The starting design was a 63-residue minibinder modelled against a PaaI family thioesterase from Cytobacillus gottheilii. All structures and binding effects described here were computed and should not be taken as experimental findings.

Target sequence: MMEPYIQLNANKKIPVPPIAKLIGFFPTEIKSGETTFELETKEVHFNPMGTVHGGVLSDLADAAMGLAYSTLLKENETFTTIELKINFLKPIWLTTLKAHAKVIKKGKTIGYIDCSIYDGDGAIVAMASSTCMTLTGENAKNRKLENNT

Starting binder sequence: GVTLRIEKLRDANGNVYYRARIVDDDADDGTVEIEEVFSEDQLAAIILRALEALARLRRRRRR

In silico complex, binder last:
């Protein structure tokens, strides 16, 4: 028997976020407090020096950490990132990147998330962390109404 | 727990599509509970459904 799931009250008009489609990363695994994202690098991602731009790595890490934090939110919660730090540890050319994000702590208001990015050979090329603030109110997801659907 | 796994695939014409599977991490037989195939435009919706499903399971397990 399939698990019941929460029906969205809003339209499903939100496609792949434009930045994810533009850069080309997508999640490969999503579980409670953890996500894995993948990006196949291409020359469009390169800075003028011919390696992957740090901004691309920052966006990849931010997406992975944000989604990981989202898996722990309650229905009436959302979040905003208040700090993102990233260390670039190895130059990157053409490869497949994997970003592994894990929520280290989710407190009542403040959360802390780590992310490690690996190249196609399994070497760590970047490490990131993020501090998130949990928000309630107008940005909360729609409540599920009782009864059929 | 439960893990959503997503694969990026290409058909014979090079069109991109995605396959999502929900896997019960506690089942020794590796049972796949749901398998869906979707277009690139639907990826965000699948992620939102996964987040809602995880929130639901988390409520059940916190009792």
């Amino acid at each position: 028997m399939m698990e019941p799931y929460i029906q969205l009250n809003a339209n499903k008009k939100i496609p792949v976020p434009p930045i994810a489609k533009l850069i080309g990363f997508f999640p490969t695994e999503i579980k409670s407090g953890e996500t894995t994202f993948e990006l196949e690098t291409k020359e469009v991602h390169f800075n003028p020096m011919g390696t992957v731009h740090g901004g691309v790595l920052s966006d990849l890490a931010d997406a992975a950490m944000g989604l990981a934090y989202s898996t722990l939110l309650k229905e009436n919660e959302t979040f905003t990132t208040i700090e993102l730090k990233i260390n670039f540890l190895k130059p990157i050319w053409l490869t497949t990147l994997k970003a592994h994000a894990k929520v280290i702590k989710k407190g009542k208001t403040i959360g802390y998330i780590d992310c490690s990015i690996y190249d196609g050979d399994g070497a760590i090329v970047a490490m990131a962390s993020s501090t998130c603030m949990t928000l309630t109110g107008e940005n909360a997801k729609n409540r599920k109404l009782e009864n059929n659907t | 727990g439960v893990t959503l796994r997503i694969e990026k695939l290409r058909d014979a014409n090079g069109n991109v599509y995605y396959r999502a599977r929900i896997v019960d991490d506690d089942a020794d037989d590796g049972t796949v509970e749901i398998e869906e195939v979707f277009s690139e435009d639907q990826l965000a919706a699948i992620i939102l459904r996964a987040l809602e499903a995880l929130a639901r399971l988390r409520r059940r397990r916190r009792r």

The binder's first strand paired with a target strand, its Leu4 and Ile6 forming backbone hydrogen bonds with the target's Ile30 and Thr28. Nearby, binder Lys8 and Tyr18 rested on target Phe26. The binder's helix ran alongside, reaching from target Val16 and Lys21 across Leu67 to Thr71. Each variant was compared with the parent, meaning the best design up to that point.

L4Q replaced a binder leucine whose side chain lay against target Ile30. The variant was predicted to associate less readily than the parent and was set aside. The model could not place it reliably, so its contacts were unknown. A polar amide probably suited this hydrophobic neighbourhood poorly.

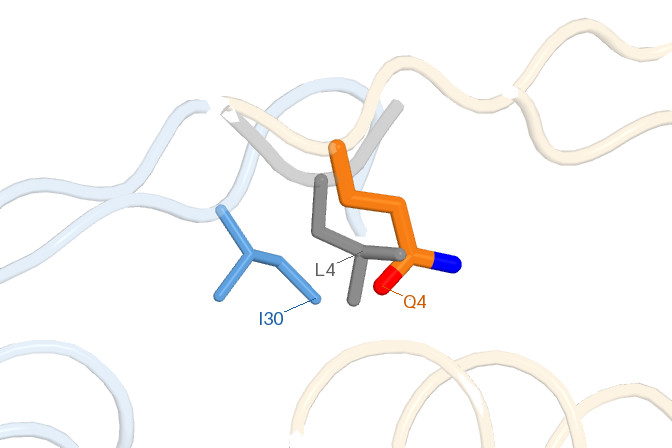
L4Q beside target Ile30, with the old side chain in gray, the new one in orange and target residues in blue. The close-ups each come from a single predicted structure, whose polar contacts are dashed; some don't hold up in repeat predictions, and the text doesn't count them.

A45S changed a binder helix alanine that had no consistent contact with the target. The model indicated that the binder would bind about equally well, and the parent stayed. Serine only grazed target Leu8 and Ile14, apparently too lightly to matter.

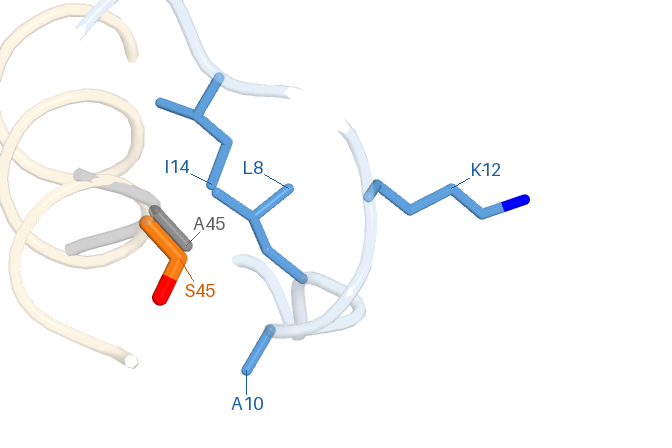
A45S with target Leu8, Ala10, Lys12 and Ile14.

L4Y put an aromatic ring in place of the binder leucine next to target Ile30. It yielded a tighter predicted binder, which became the parent. Tyr4 kept both the backbone hydrogen bond and the packing with Ile30. Binder Ile6 and Ala50 now also met Ile30, and binder Leu43 met target Pro27, while binder Leu48 left target Leu8. The larger side chain may have helped the strand and helix settle together on the target.

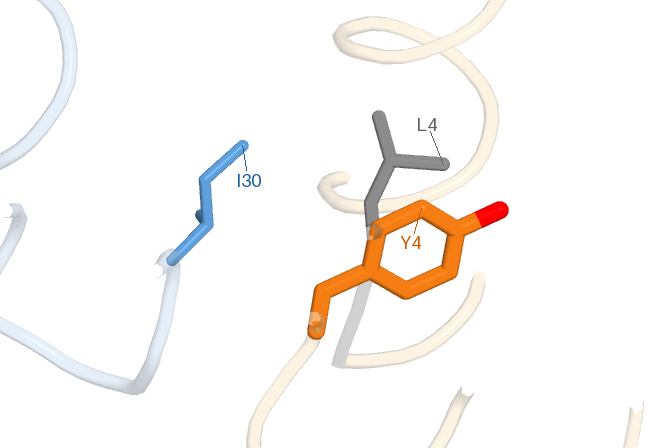
L4Y beside target Ile30.

E40Y replaced a glutamate on the binder helix that leaned on target Lys21. The computed outcome was a gain in binding, and the edit was carried forward with L4Y. Tyr40 packed against target Val16, Ala20, Lys21 and Phe25 and hydrogen-bonded to the backbone of Ala20 and Phe25. Tyrosine seemed well matched to this pocket, since its ring can cover nonpolar surface while its hydroxyl satisfies exposed backbone groups.

The pose also shifted. Binder Asp41, Leu54 and Arg59 gained packing on target Lys21, Ser32 and Glu75, respectively, whereas binder Tyr4 and Ile6 stopped packing on target Ile30, and binder Leu43 left target Phe26.

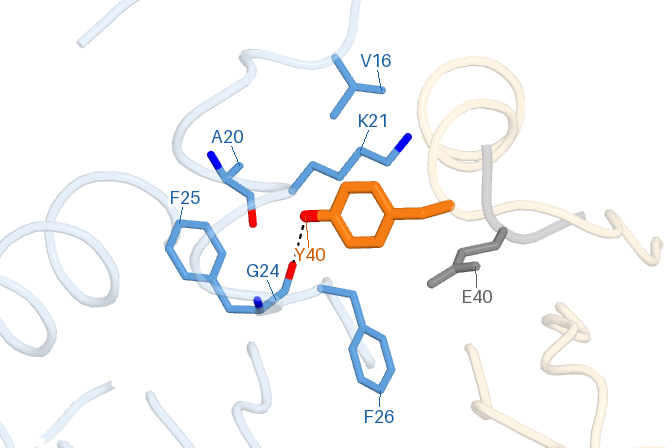
E40Y among target Val16, Ala20, Lys21, Gly24, Phe25 and Phe26.

L48V shortened a binder helix residue that touched target Leu8 in this parent. Binding was expected to be neither stronger nor weaker, so leucine stayed. Valine met target Pro15 instead, and binder Arg59 lost its packing on target Glu75. Exchanging one peripheral hydrophobic contact for another seemed to make little difference.

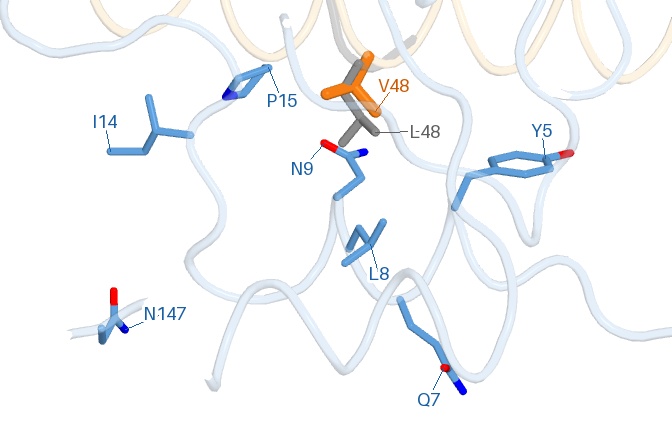
L48V with nearby target residues, including Leu8, Ile14 and Pro15.

R59K altered a binder arginine that lay against target Glu75 and formed a salt bridge with it. The variant was predicted to associate about as readily as the parent and was not adopted. Lysine kept the positive charge but only brushed Glu75. This close pairing was probably worth little, as is common for salt bridges exposed to water.

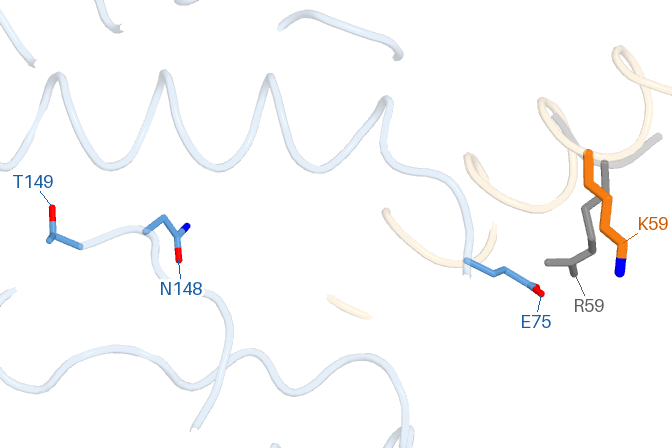
R59K with target Glu75, Asn148 and Thr149.

I6Q replaced the binder isoleucine that packed on target Pro27 and Thr28 and shared a backbone hydrogen bond with Thr28. With this edit, the binder was modelled to bind far worse, and the parent stood. No dependable pose emerged. Isoleucine is hydrophobic and its branched shape favors strands, so glutamine may have undermined both the packing and the strand pairing.

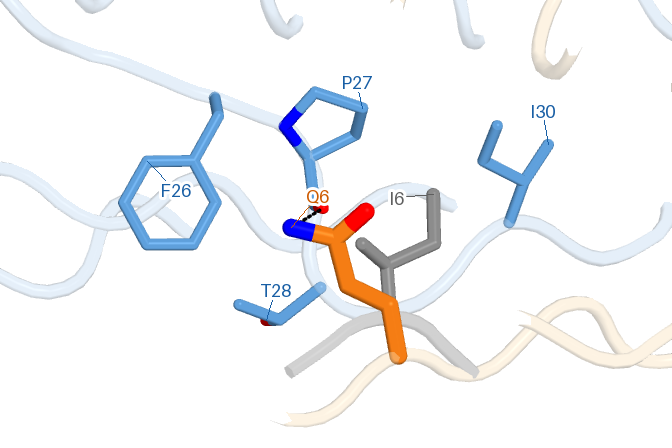
I6Q with target Phe26, Pro27, Thr28 and Ile30.

V2N changed a valine near the start of the binder strand, in only glancing contact with target Ile30, Lys31 and Ser32. It gave a looser predicted binder and was dropped. Asn2 still skimmed Ile30 and Lys31, while distant binder Asp41 lost its packing on target Lys21. These contacts explained little, though asparagine's low preference for strands may have mattered.

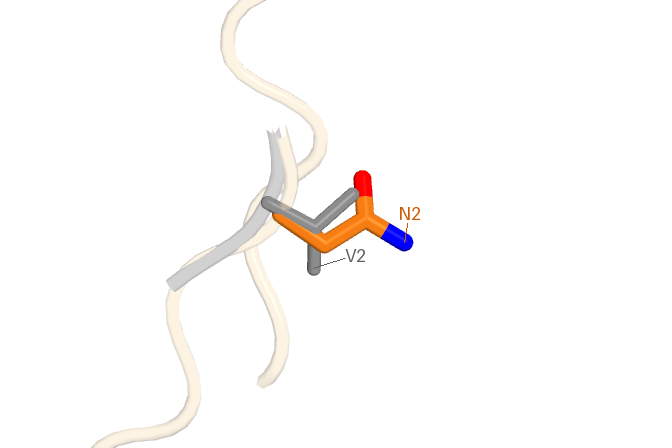
V2N, with no target residue close enough to be drawn.

R5P replaced the binder arginine that formed a salt bridge with target Glu29. The computed result was a large loss of binding, and arginine was retained. Pro5 made only faint contact with target Thr28 and Glu29. Binder Tyr4 regained packing on target Ile30, and binder Arg59 lost packing on target Glu75. Besides removing the charge, proline restricts the backbone and lacks an amide hydrogen, so it probably distorted the strand between the residues that paired with the target.

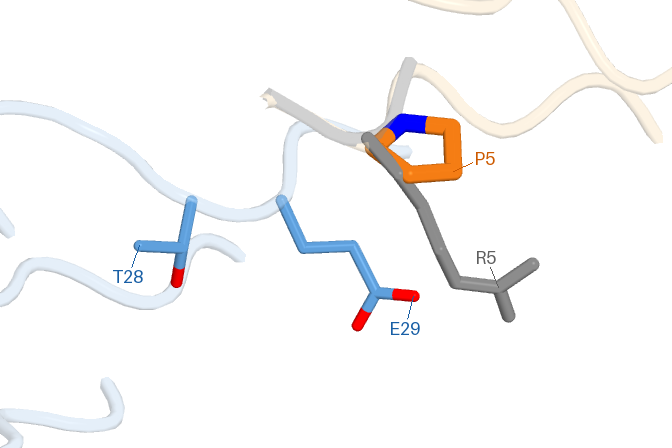
R5P beside target Thr28 and Glu29.

V2I added a carbon to the binder valine that skimmed target Ile30, Lys31 and Ser32. The model gave reason to expect stronger binding, and the edit joined L4Y/E40Y in the parent. Ile2 scarcely reached Ile30 and Lys31, and binder Arg59 lost its packing on target Glu75, so the contacts did not account for the gain. Taken with V2N, the result suggested that a branched hydrophobic residue here supported the binder's own strand.

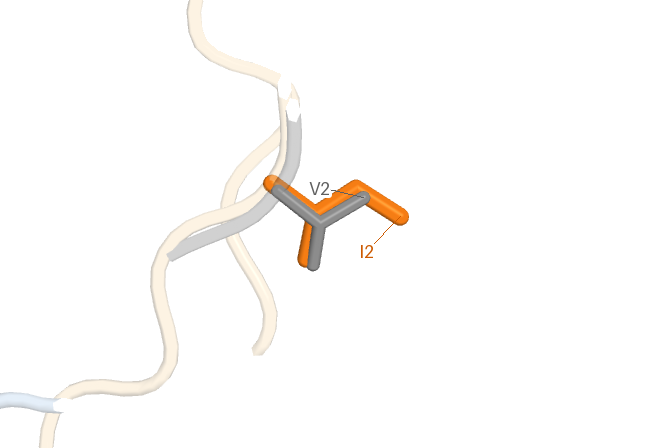
V2I, with no target residue close enough to be drawn.

Y4L restored the original leucine where binder Tyr4 now held target Ile30 only through a backbone hydrogen bond. The variant was predicted to associate far less readily than the parent, so tyrosine stayed. Leu4 kept that bond and packed on Ile30, as did binder Ile47. However, binder Tyr40 lost its hydrogen bond to target Ala20, binder Asp41 its packing on target Lys21, and binder Ala50 its contact with Ile30. Tyr4 therefore seemed to act indirectly, by positioning the helix, rather than through its own packing on the target.

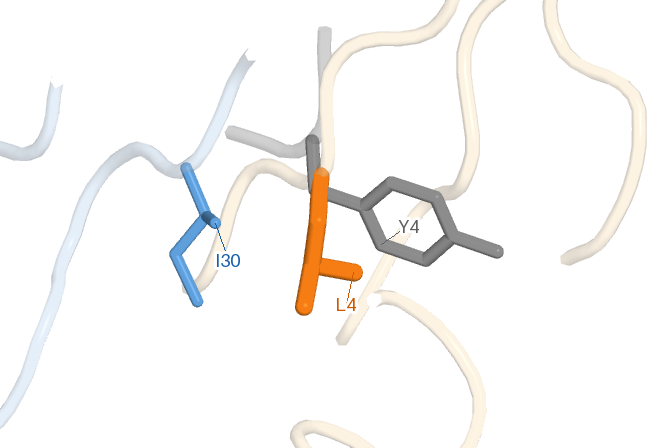
Y4L beside target Ile30.

R5K exchanged the binder arginine paired with target Glu29 for another positive residue. By prediction, the binder would bind about equally well, and the parent was unchanged. Lys5 lost the salt bridge and only grazed target Thr28. That bridge thus appeared dispensable, supporting the idea that proline had done its harm through the backbone.

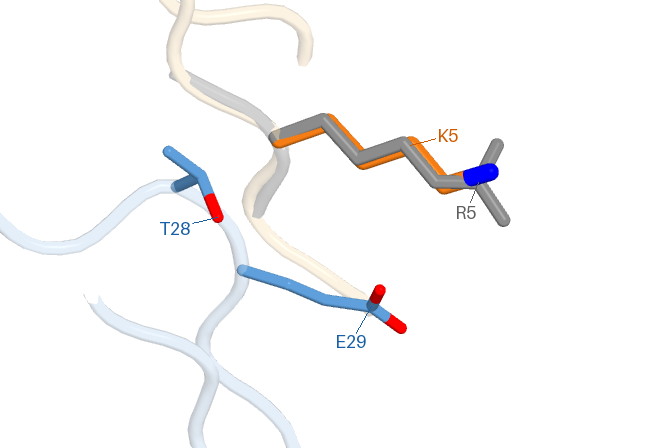
R5K beside target Thr28 and Glu29.

L51F enlarged a binder helix leucine seated against target Leu67, Ser70 and Thr71. It produced a much looser binder in the model and was discarded. Phe51 kept those neighbours and also reached target Ile14, so added contact did not mean a better fit. The rigid ring was probably too bulky for a spot that leucine already filled.

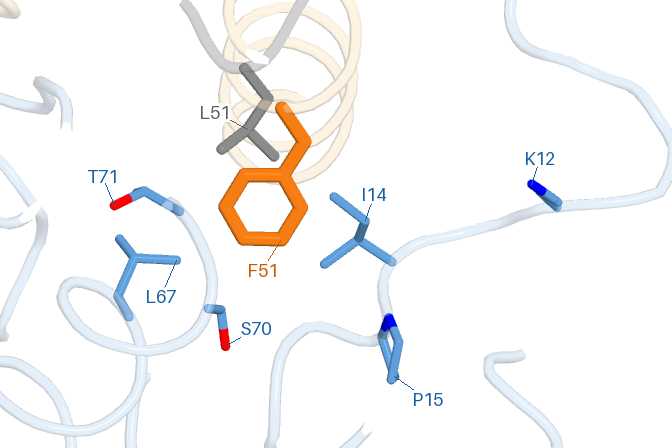
L51F among target Lys12, Ile14, Pro15, Leu67, Ser70 and Thr71.

A45S was tried on the V2I/L4Y/E40Y parent, where binder Ala45 still had no lasting target contact. The predicted outcome was no real change in binding, and alanine stayed. Serine also made no stable contact, consistent with a position outside the working interface.

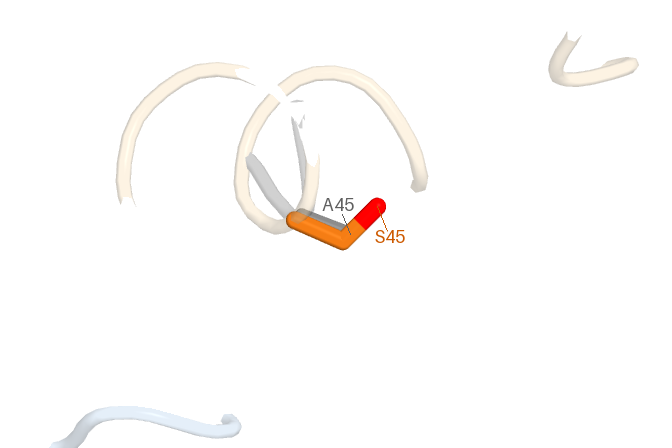
A45S, with no target residue close enough to be drawn.

L48I changed the branching of binder Leu48, which in this parent no longer touched the target consistently. Binding was expected to be about as strong as before, and the edit was not kept. Ile48 packed on target Ile14, but as with valine, a new contact at this edge seemed to add little.

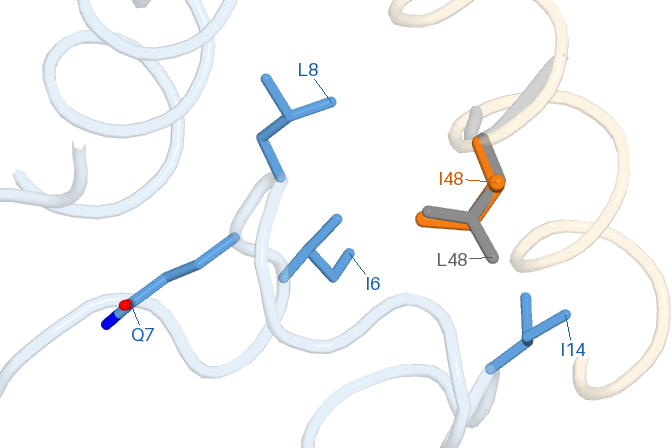
L48I with target Ile6, Gln7, Leu8 and Ile14.

I6Q was applied to the same parent, whose Ile6 still packed on target Pro27 and Thr28 and hydrogen-bonded to the Thr28 backbone. The variant was predicted to associate far less readily and was rejected. Again it had no reliable pose, suggesting that V2I could not compensate for a polar residue at this point in the strand.

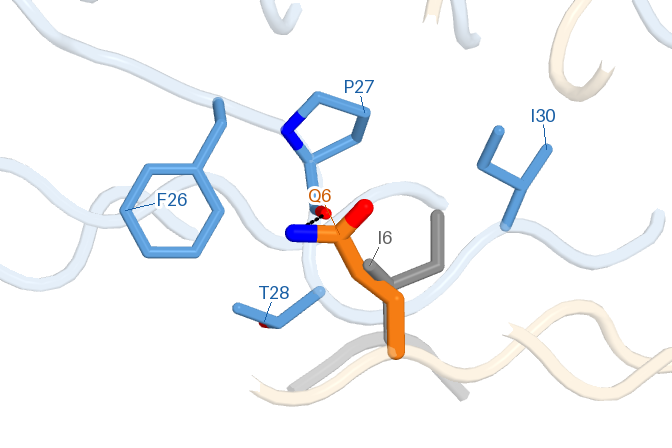
I6Q with target Phe26, Pro27, Thr28 and Ile30.

The best design overall was V2I/L4Y/E40Y. It was predicted to bind far better than the starting design, and its interface was modelled with confidence.

Final binder sequence: GITYRIEKLRDANGNVYYRARIVDDDADDGTVEIEEVFSYDQLAAIILRALEALARLRRRRRR

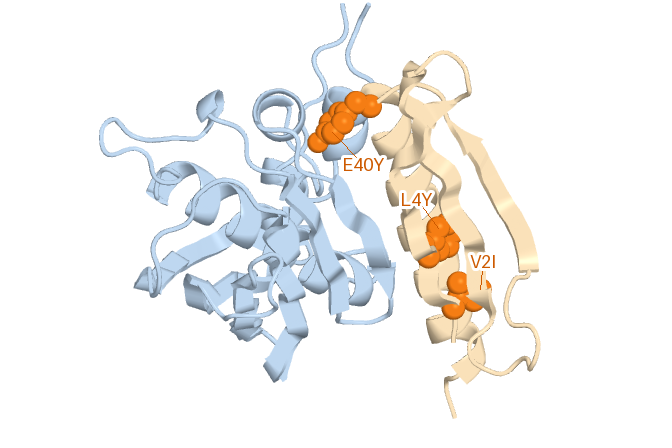
The final complex, with the target in pale blue, the binder in pale orange and the side chains that differ from the start as orange spheres.

For this target, the predictions favored a regular binder strand paired with the target's backbone at Thr28 and Ile30. That strand did best with isoleucine at position 2, tyrosine at 4 and a hydrophobic, strand-forming isoleucine at 6. On the binder helix, the predictions favored tyrosine at 40, filling the pocket of target Val16, Ala20, Lys21 and Phe25 and hydrogen-bonding to its backbone, and a leucine-sized side chain at 51 against target Leu67, Ser70 and Thr71. Binder Ile47, Leu54 and Arg58 also contacted the target but were never varied.

Binder positions 45 and 48 tolerated conservative edits, and lysine served about as well as arginine at 5 and 59. The changes the predictions disfavored were polar amide side chains at 2, 4 and 6, proline at 5, a return to leucine at 4, and phenylalanine at 51.